# Tuning a minibinder against flagellar protein FliT

The target is FliT from Chitinibacteraceae: MARPDITHTLRALDVLAAQMLADAHEQRWDDLLERQPIWIALHQALHDIDWTQYSPQEQDQLTQLMDNLQNAIAELTALAEAWKPELQAMMNVLQNSSKLDRAYRV

The starting binder, 80 residues long, is: DKIEKRKELVERLEKLKEEFEELEEELEELVKKRAADDDDDDEEEEEIEKEIKKKLKLIVFFVSSPLDLAIELLEIWMSR

Backbone model:
């Protein structure tokens, strides 16, 4: 029946992930956010791999594309993990500033 | 090997998502309290608040979308 072009979808995801990594490294946050609808659309097109419709050679290609994508996701995850302590510190500054203002008023 | 790495990645992303959701709730409460108390020119606090909101928005999107895909990839690998 339908034979979705899953290989092209995985290739597009690999390219998009590389673009998102470049955006993050260059601090192009607006560009990064604008890619979200594309990521979601490509992900929705990805599911339902029927492995029996692919030759062993095609299955190896699909596996390599998925490996590349997983590695890119791991790099994105590491970047997000590095943002956590920065964000916590900014929250602490904001909280402490409010306490200080109240103390001065009494 | 690779399945283990993928499971570890999903666990990292799930933990990270929970931690940022907690921070997002804390920020919302802090903003509400500042709006109710109001006034005075806390321009520095407004800039910090804007920066936090921007960073949280990035992080929530960033973790949510890659997490969903990482789970899908794990399921595909396990179905082979």
């Amino acid at each position: 029946m339908a034979r979705p072009d899953i290989t092209h979808t995985l290739r597009a995801l690999d390219v998009l992930a590389a673009q998102m990594l470049a955006d993050a490294h260059e601090q192009r946050w607006d560009d990064l956010l604008e890619r979200q609808p594309i990521w979601i659309a490509l992900h929705q097109a990805l599911h339902d791999i029927d492995w029996t419709q692919y030759s062993p050679q095609e299955q190896d290609q699909l596996t390599q594309l998925m490996d590349n994508l997983q590695n890119a996701i791991a790099e994105l995850t590491a970047l997000a993990e590095a943002w956590k302590p920065e964000l916590q510190a900014m929250m602490n500054v904001l909280q402490n500033s409010s306490k200080l203002d109240r103390a001065y008023r009494v | 090997d690779k399945i283990e790495k993928r499971k570890e990645l999903v666990e990292r992303l799930e933990k990270l998502k929970e931690e940022f959701e907690e921070l997002e709730e804390e920020l919302e409460e802090l903003v509400k309290k500042r709006a109710a108390d109001d006034d005075d020119d806390d321009e520095e606090e407004e800039e910090i608040e804007k920066e936090i909101k921007k960073k949280l928005k990035l992080i929530v999107f960033f973790v949510s979308s890659p997490l969903d895909l990482a789970i899908e990839l794990l399921e595909i690998w396990m179905s082979r």

The site runs along FliT's helices. Binder helix 1 follows the target from Asp67 to Gln95. After an acidic loop, helix 2 returns past FliT's Met90, Leu87, Trp83 and Trp39, ending near its Trp51.

Every structure here is predicted, and every verdict on binding is calculated from those structures, not measured. Mutations are always in the binder, and each candidate is built on and compared with the best design so far, called the reference.

## 1. Leu13Asn/Leu27Tyr/Asp68His/Arg80Thr

This candidate is predicted to leave binding about unchanged. In helix 1, Asn13 loses leucine's contact with FliT Thr77, while Tyr27 keeps FliT Met91. His68 in helix 2 stays peripheral. At the C-terminus, the short Thr80 gives up FliT Trp51 and a hydrogen bond to its Thr63. These contacts may be dispensable, or offset by gains elsewhere.

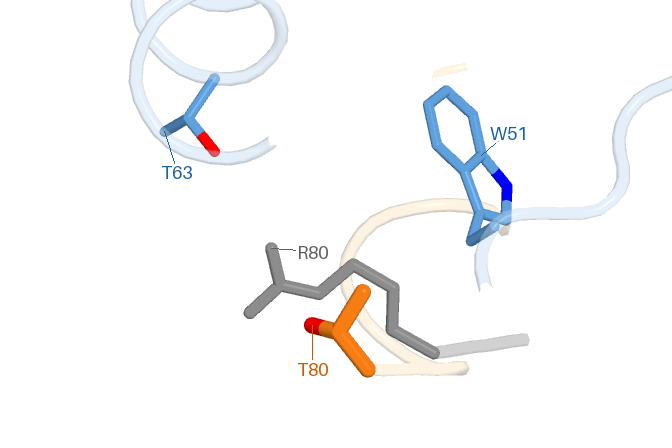
Arg80Thr beside FliT Trp51 and Thr63, with the old side chain gray, the new one orange and target residues blue. In every panel, a dashed line is a polar contact in that particular model; the text follows the consensus of the predictions, so the two can differ.

## 2. Leu13Met/Phe20Met/Leu56Phe/Arg80Tyr

Predicted binding holds level. Met13 loses FliT Thr77, and Met20, also in helix 1, only grazes the target's Lys84 and Leu87. Phe56 in helix 2 keeps FliT Leu87. Tyr80 trades the hydrogen bond to FliT Thr63 for bonds to the backbone of its Trp51 and Thr52, perhaps compensating.

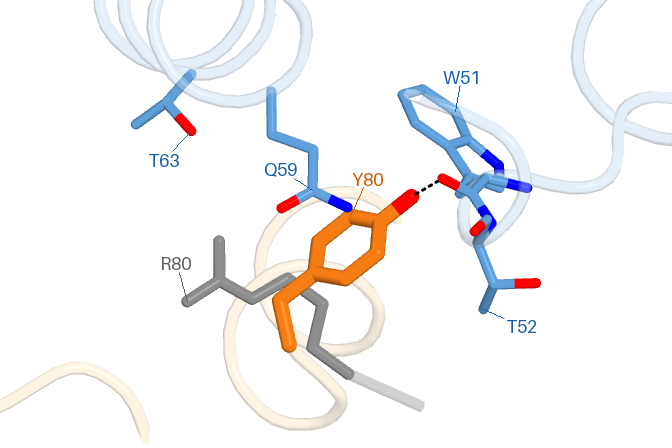
Arg80Tyr with FliT Trp51, Thr52, Gln59 and Thr63.

## 3. Leu16Ala/Glu26Gly/Arg34Glu/Ile52Val

These mutations are predicted to diminish binding. Ile52 in helix 2 spans FliT Leu87, Met90, Met91 and Leu94, but valine reaches only Met90. In helix 1, Ala16 loses FliT Ala80 and scarcely meets its Glu81, while positions 26 and 34 remain marginal. Lost hydrophobic packing is the likely cost, though glycine may also weaken the helix.

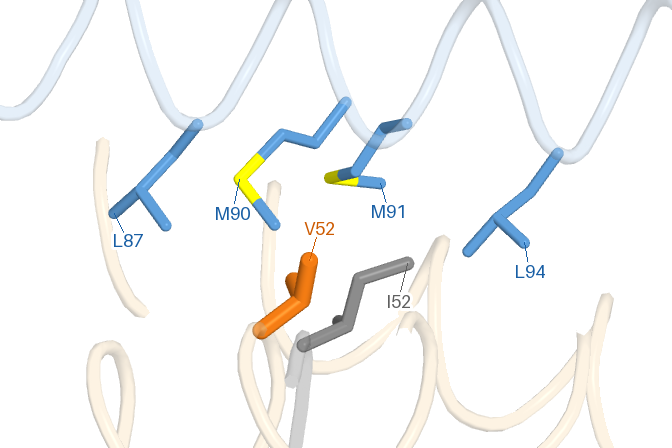
Ile52Val with FliT Leu87, Met90, Met91 and Leu94.

## 4. Leu23Phe/Lys55Leu

No clear shift in binding is predicted. Phe23 in helix 1 rests against FliT Leu87 and Gln88, which leucine only brushed. Leu55 in helix 2 keeps FliT Leu87 but cannot form lysine's salt bridge to its Glu86. The gain and loss may cancel.

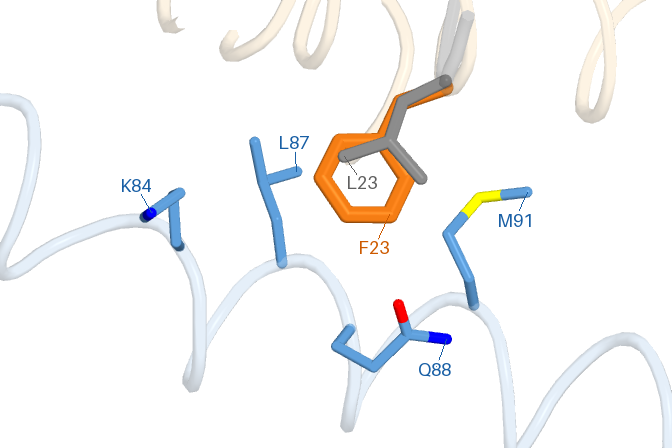
Leu23Phe with FliT Lys84, Leu87, Gln88 and Met91.

## 5. Leu58Ile/Ser65Ile

The pair is predicted to be neutral. In helix 2, Ile58 keeps FliT Trp29 and Leu33 and adds its Trp83. Ile65 still lies against FliT Trp39, without the backbone hydrogen bond. Both spots appear to accept a branched hydrophobic residue.

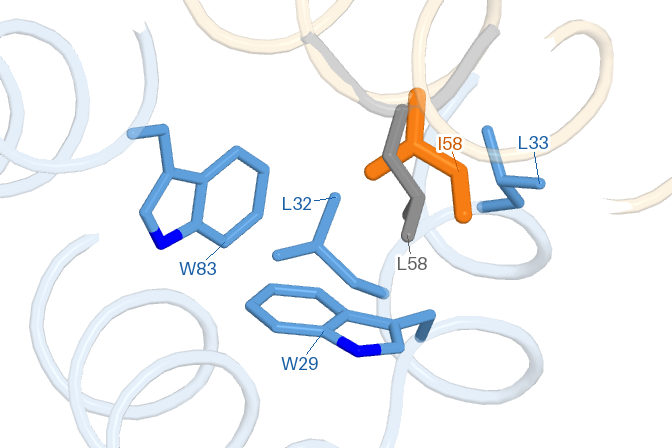
Leu58Ile with FliT Trp29, Leu32, Leu33 and Trp83.

## 6. Leu27Val/Leu30His

Binding is expected to match the reference. Late in helix 1, the smaller Val27 draws back from FliT Met91, while His30 shifts from the target's Leu94 and Gln95 to its Met91 and Leu94. Histidine may cover what valine vacates.

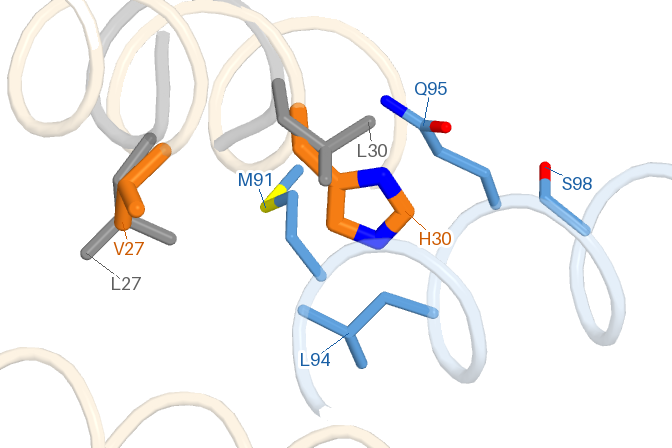
Leu30His and Leu27Val with FliT Met91, Leu94, Gln95 and Ser98.

## 7. Leu27Phe/Asp40Arg/Phe61Tyr/Ile76Lys

The prediction again shows little change. Phe27 keeps FliT Met91, and the loop's Arg40 forfeits a salt bridge to FliT Arg105. In helix 2, Tyr61 moves from FliT Gln36 to Leu33. Lys76 leaves the target's hydrophobic Ile49, Trp51 and Met66 to hydrogen-bond with its His47, suggesting that this spot offers polar partners too.

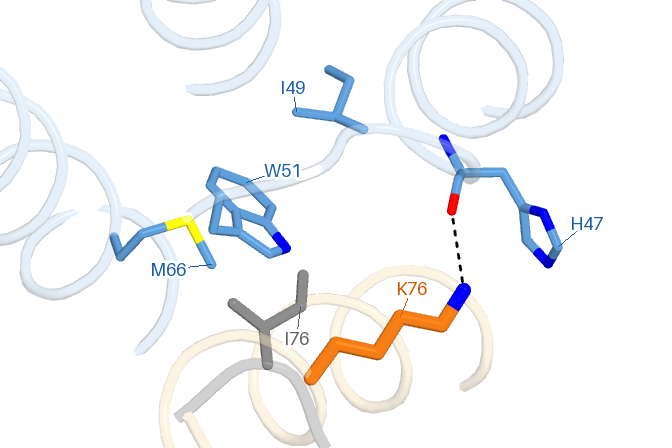
Ile76Lys with FliT His47, Ile49, Trp51 and Met66.

## 8. Leu9Ser/Asp42Asn

Modelled binding stays about the same. Ser9 in helix 1 loses leucine's packing against FliT Ile73, Ala74 and Thr77. Asn42 removes a negative loop charge near FliT Asp101. Relief of that repulsion could offset the loss, but the pair cannot be separated.

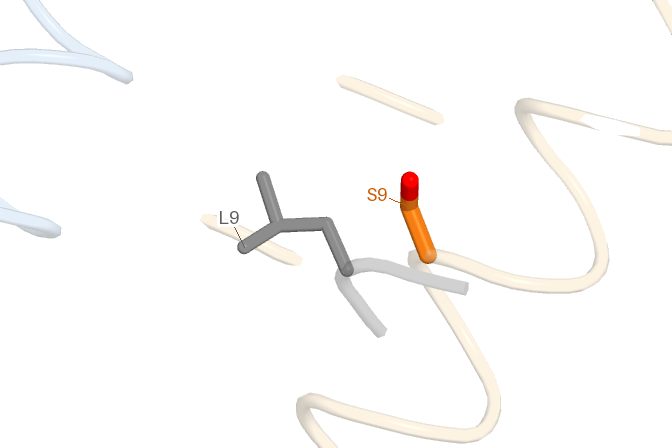
Leu9Ser, with the old binder laid onto the new pose and no target residue near enough to draw.

## 9. Glu45His

This mutation is predicted neither to boost nor to diminish binding. Early in helix 2, histidine keeps glutamate's contacts with FliT Leu94 and Ser97. The hydrogen bond to Ser97 disappears, but so does the like-charge pairing with FliT Asp101, plausibly an even trade.

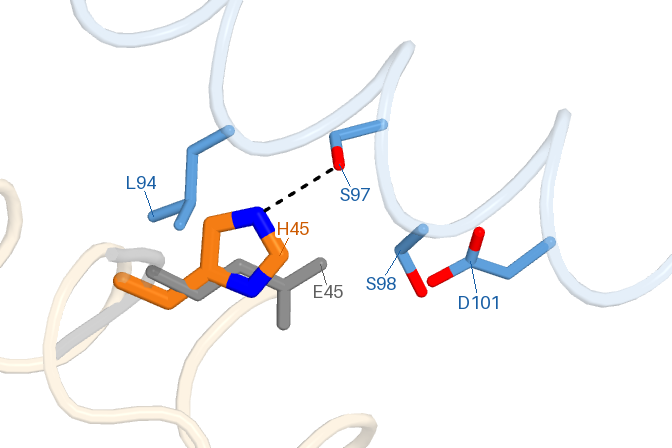
Glu45His with FliT Leu94, Ser97, Ser98 and Asp101.

## 10. Lys55Gln/Leu58Trp/Phe61Tyr/Leu73Ile

These helix 2 mutations leave predicted binding much as it was. The bulky Trp58 extends to FliT Leu32, Leu76 and Trp83, while binder Phe62 loses the target's Met20, Leu32 and Trp83. The two rings seem to compete for one surface. Gln55 exchanges the FliT Glu86 salt bridge for contact with its Trp29, and binder Tyr61 and Ile73 keep their partners.

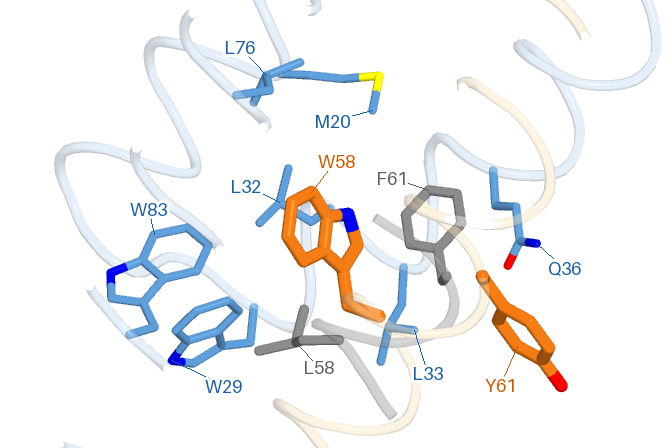
Leu58Trp and Phe61Tyr with FliT Met20, Trp29, Leu32, Leu33, Gln36, Leu76 and Trp83.

## 11. Asp41Pro

Proline here is predicted to boost binding, and this candidate becomes the reference. Neither residue at this loop position touches FliT consistently, so contacts do not explain the gain. Proline restricts the backbone and might steady the link between the helices.

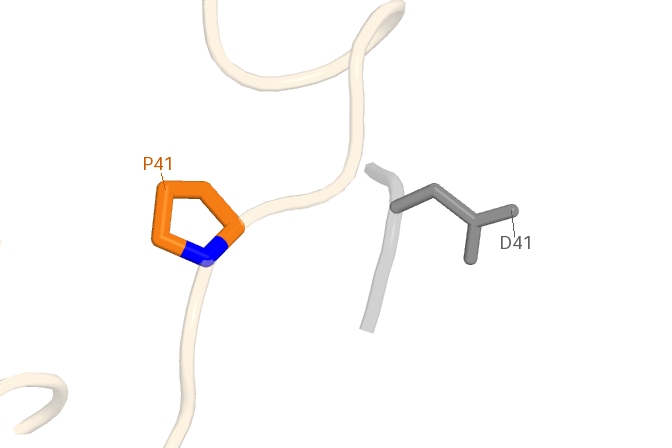
Asp41Pro, with the old binder laid onto the new pose and no target residue near enough to draw.

## 12. Leu16Phe/Lys33Tyr/Leu58Arg/Leu69Arg

Here the mutations are predicted to diminish binding. Binder Leu69 in helix 2 nestles among FliT Leu13, Trp39, His43, Leu69 and Ile73, but arginine retains only Trp39 and His43. Arg58 gains a salt bridge to FliT Asp30 while losing its Trp29 and Leu32. In helix 1, Phe16 adds FliT Thr77 and Tyr33 makes no lasting contact. Placing charges on hydrophobic surfaces is the likeliest cost.

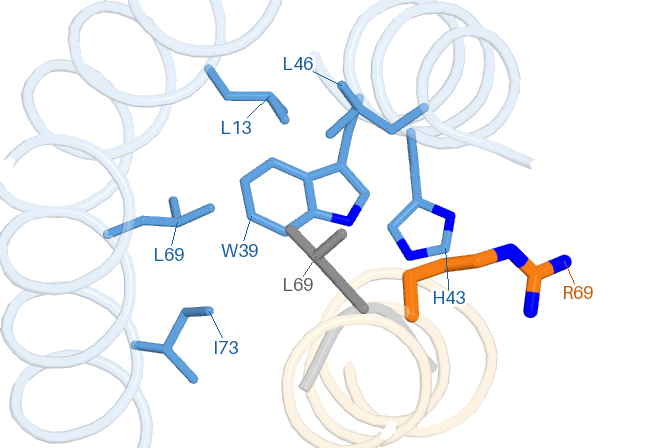
Leu69Arg with FliT Leu13, Trp39, His43, Leu46, Leu69 and Ile73.

## 13. Arg6Tyr/Ile76Met

This pair is predicted to boost binding and joins Pro41 in the reference. Tyr6, early in helix 1, replaces a salt bridge to FliT Asp67 with hydrogen bonds to the backbone of its Met66 and Gln70. Met76 keeps FliT Leu46 and Ile49, trades the target's Met66 for its Ile6, and adds a backbone hydrogen bond to its Trp51. Methionine's flexible reach may help, but either mutation could be responsible.

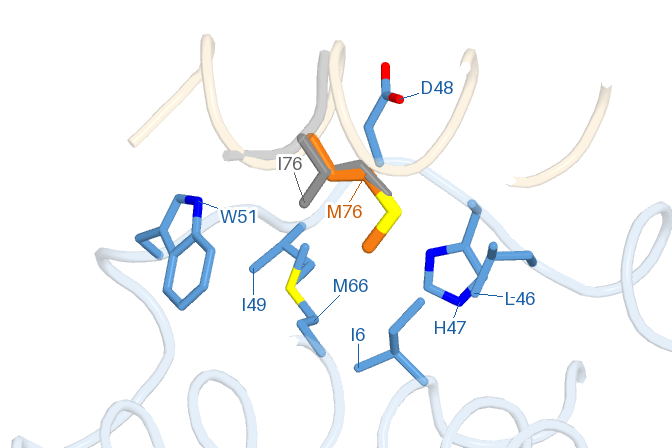
Ile76Met with FliT Ile6, Leu46, His47, Asp48, Ile49, Trp51 and Met66.

## 14. Asp38Gly/Phe62Leu/Trp77Glu/Arg80Lys

A boost in binding is predicted, and all four mutations carry forward. The contacts give no clear reason. Phe62 touched FliT Met20, Leu32, Leu76, Ala80 and Trp83, yet leucine keeps only Leu32. Glu77, late in helix 2, largely withdraws from FliT Thr63 and Met66. Lys80 preserves arginine's contacts, and the loop's Gly38 has no steady partner. Smaller side chains may let the helix settle, since binder Pro66 now reaches FliT Ile73.

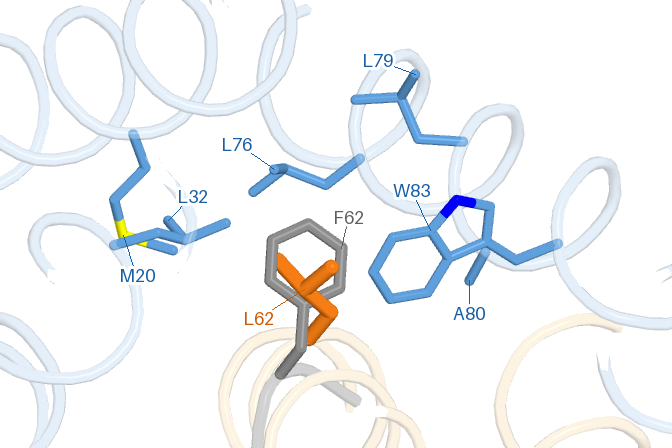
Phe62Leu with FliT Met20, Leu32, Leu76, Leu79, Ala80 and Trp83.

## 15. Asp68Gly

Predicted binding is essentially unaffected. Aspartate and glycine alike only skim FliT His43, as histidine did in candidate 1. This helix 2 side chain seems to contribute little.

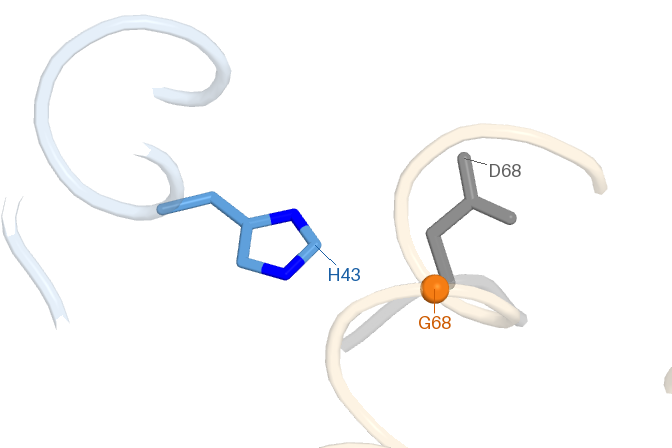
Asp68Gly beside FliT His43.

## 16. Glu19Ile/Asp39Asn/Leu62Arg/Leu69Met

This combination is predicted to diminish binding sharply. The complex cannot be modelled reliably, so only the old contacts can guide us. Ile19 in helix 1 cannot keep glutamate's salt bridge to FliT Lys84, Arg62 puts a charge where leucine met FliT Leu32, and Met69 alters a well-surrounded leucine. The loop's Asp39 had no steady partner. Arg62 is a plausible culprit, though nothing isolates it.

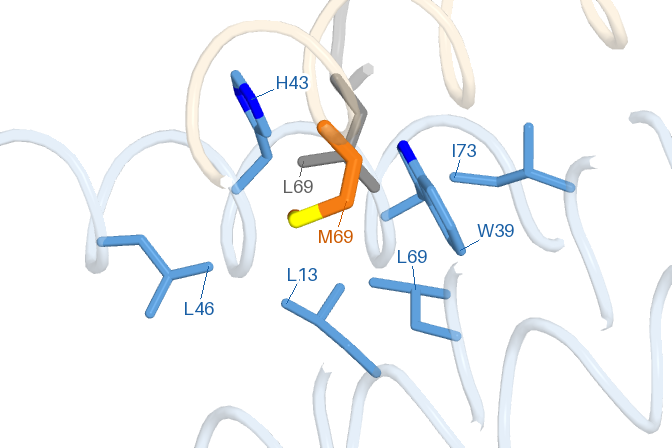
Leu69Met with FliT Leu13, Trp39, His43, Leu46, Leu69 and Ile73.

## 17. Lys57Met/Leu58Met

The two methionines are expected to make little difference to binding. In helix 2, Met57 loses FliT Leu33, while Met58 keeps the target's Trp29 and Leu33 but drops its Leu32 and Trp83. As with isoleucine and tryptophan, position 58 appears tolerant of different hydrophobic shapes.

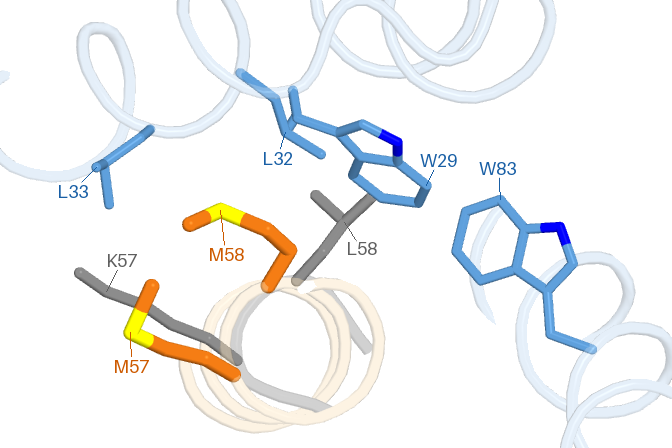
Leu58Met and Lys57Met with FliT Trp29, Leu32, Leu33 and Trp83.

## 18. Ile48Phe/Pro66Leu

Together these are predicted to boost binding, and both are kept. Phe48 in helix 2 settles against FliT Met90, Val93 and Leu94, which isoleucine only grazed. Leu66 keeps FliT Trp39 and Ile73 and adds its Leu76. Both probably fill hydrophobic space, and replacing a mid-helix proline may also restore backbone hydrogen bonding.

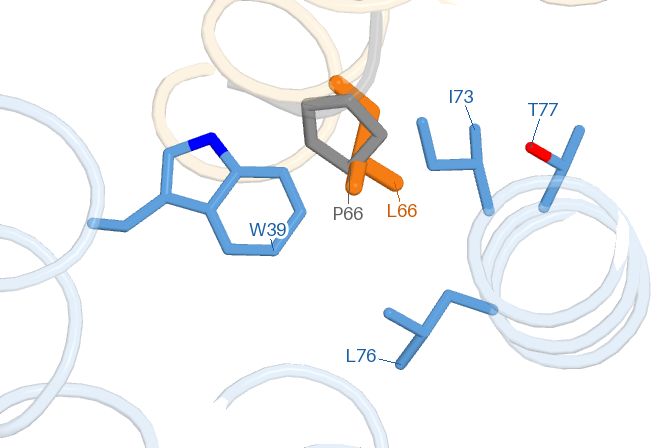
Pro66Leu with FliT Trp39, Ile73, Leu76 and Thr77.

## The final design

Candidate 18 is the best overall, with a confidently modelled interface and far better predicted binding than the start. It carries Arg6Tyr/Asp38Gly/Asp41Pro/Ile48Phe/Phe62Leu/Pro66Leu/Ile76Met/Trp77Glu/Arg80Lys.

Its sequence is: DKIEKYKELVERLEKLKEEFEELEEELEELVKKRAADGDDPDEEEEEFEKEIKKKLKLIVFLVSSLLDLAIELLEMEMSK

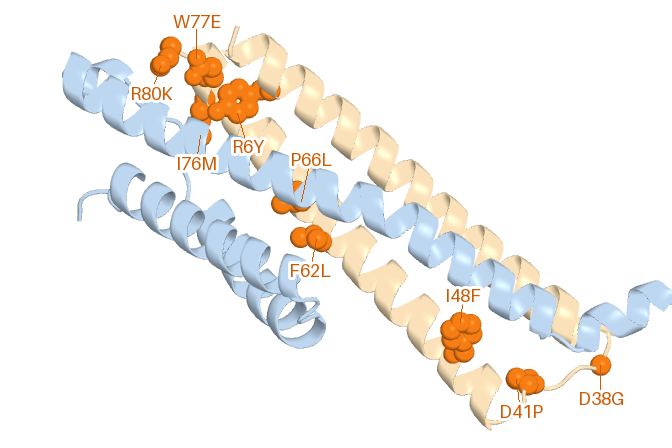
The final complex, with FliT pale blue, the binder pale orange and side chains that differ from the start as orange spheres.

## What FliT wants from a binder

The predictions favor a hydrophobic face along helix 2. Binder Phe48 and Ile52 cover the patch around FliT Met90 and Leu94. Leu58, Ile59 and Leu62 meet the region of FliT Trp29 and Trp83, where position 58 accepts several nonpolar shapes and leucine suffices at 62. Binder Leu66 and Leu69 sit against FliT Trp39 and Ile73, and Met76 reaches its Leu46 and Ile49.

On helix 1, the favored design keeps Leu16 against FliT Ala80, with Arg12 and Glu19 forming salt bridges to the target's Glu81 and Lys84. Polar groups at the ends, Tyr6 and Lys80, hydrogen-bond to FliT. In the connecting loop, Pro41 is the one gain traced to a single mutation, while positions 27, 45 and 68 appear forgiving.

The predictions argue against arginine at binder positions 58, 62 and 69, shrinking Ile52, and replacing Leu16 or Leu69. Each of these was tried only alongside other mutations, so the warnings are inferences. Additional contacts alone do not guarantee a gain: the models seem to favor hydrophobic side chains that fill the available space without displacing their neighbors.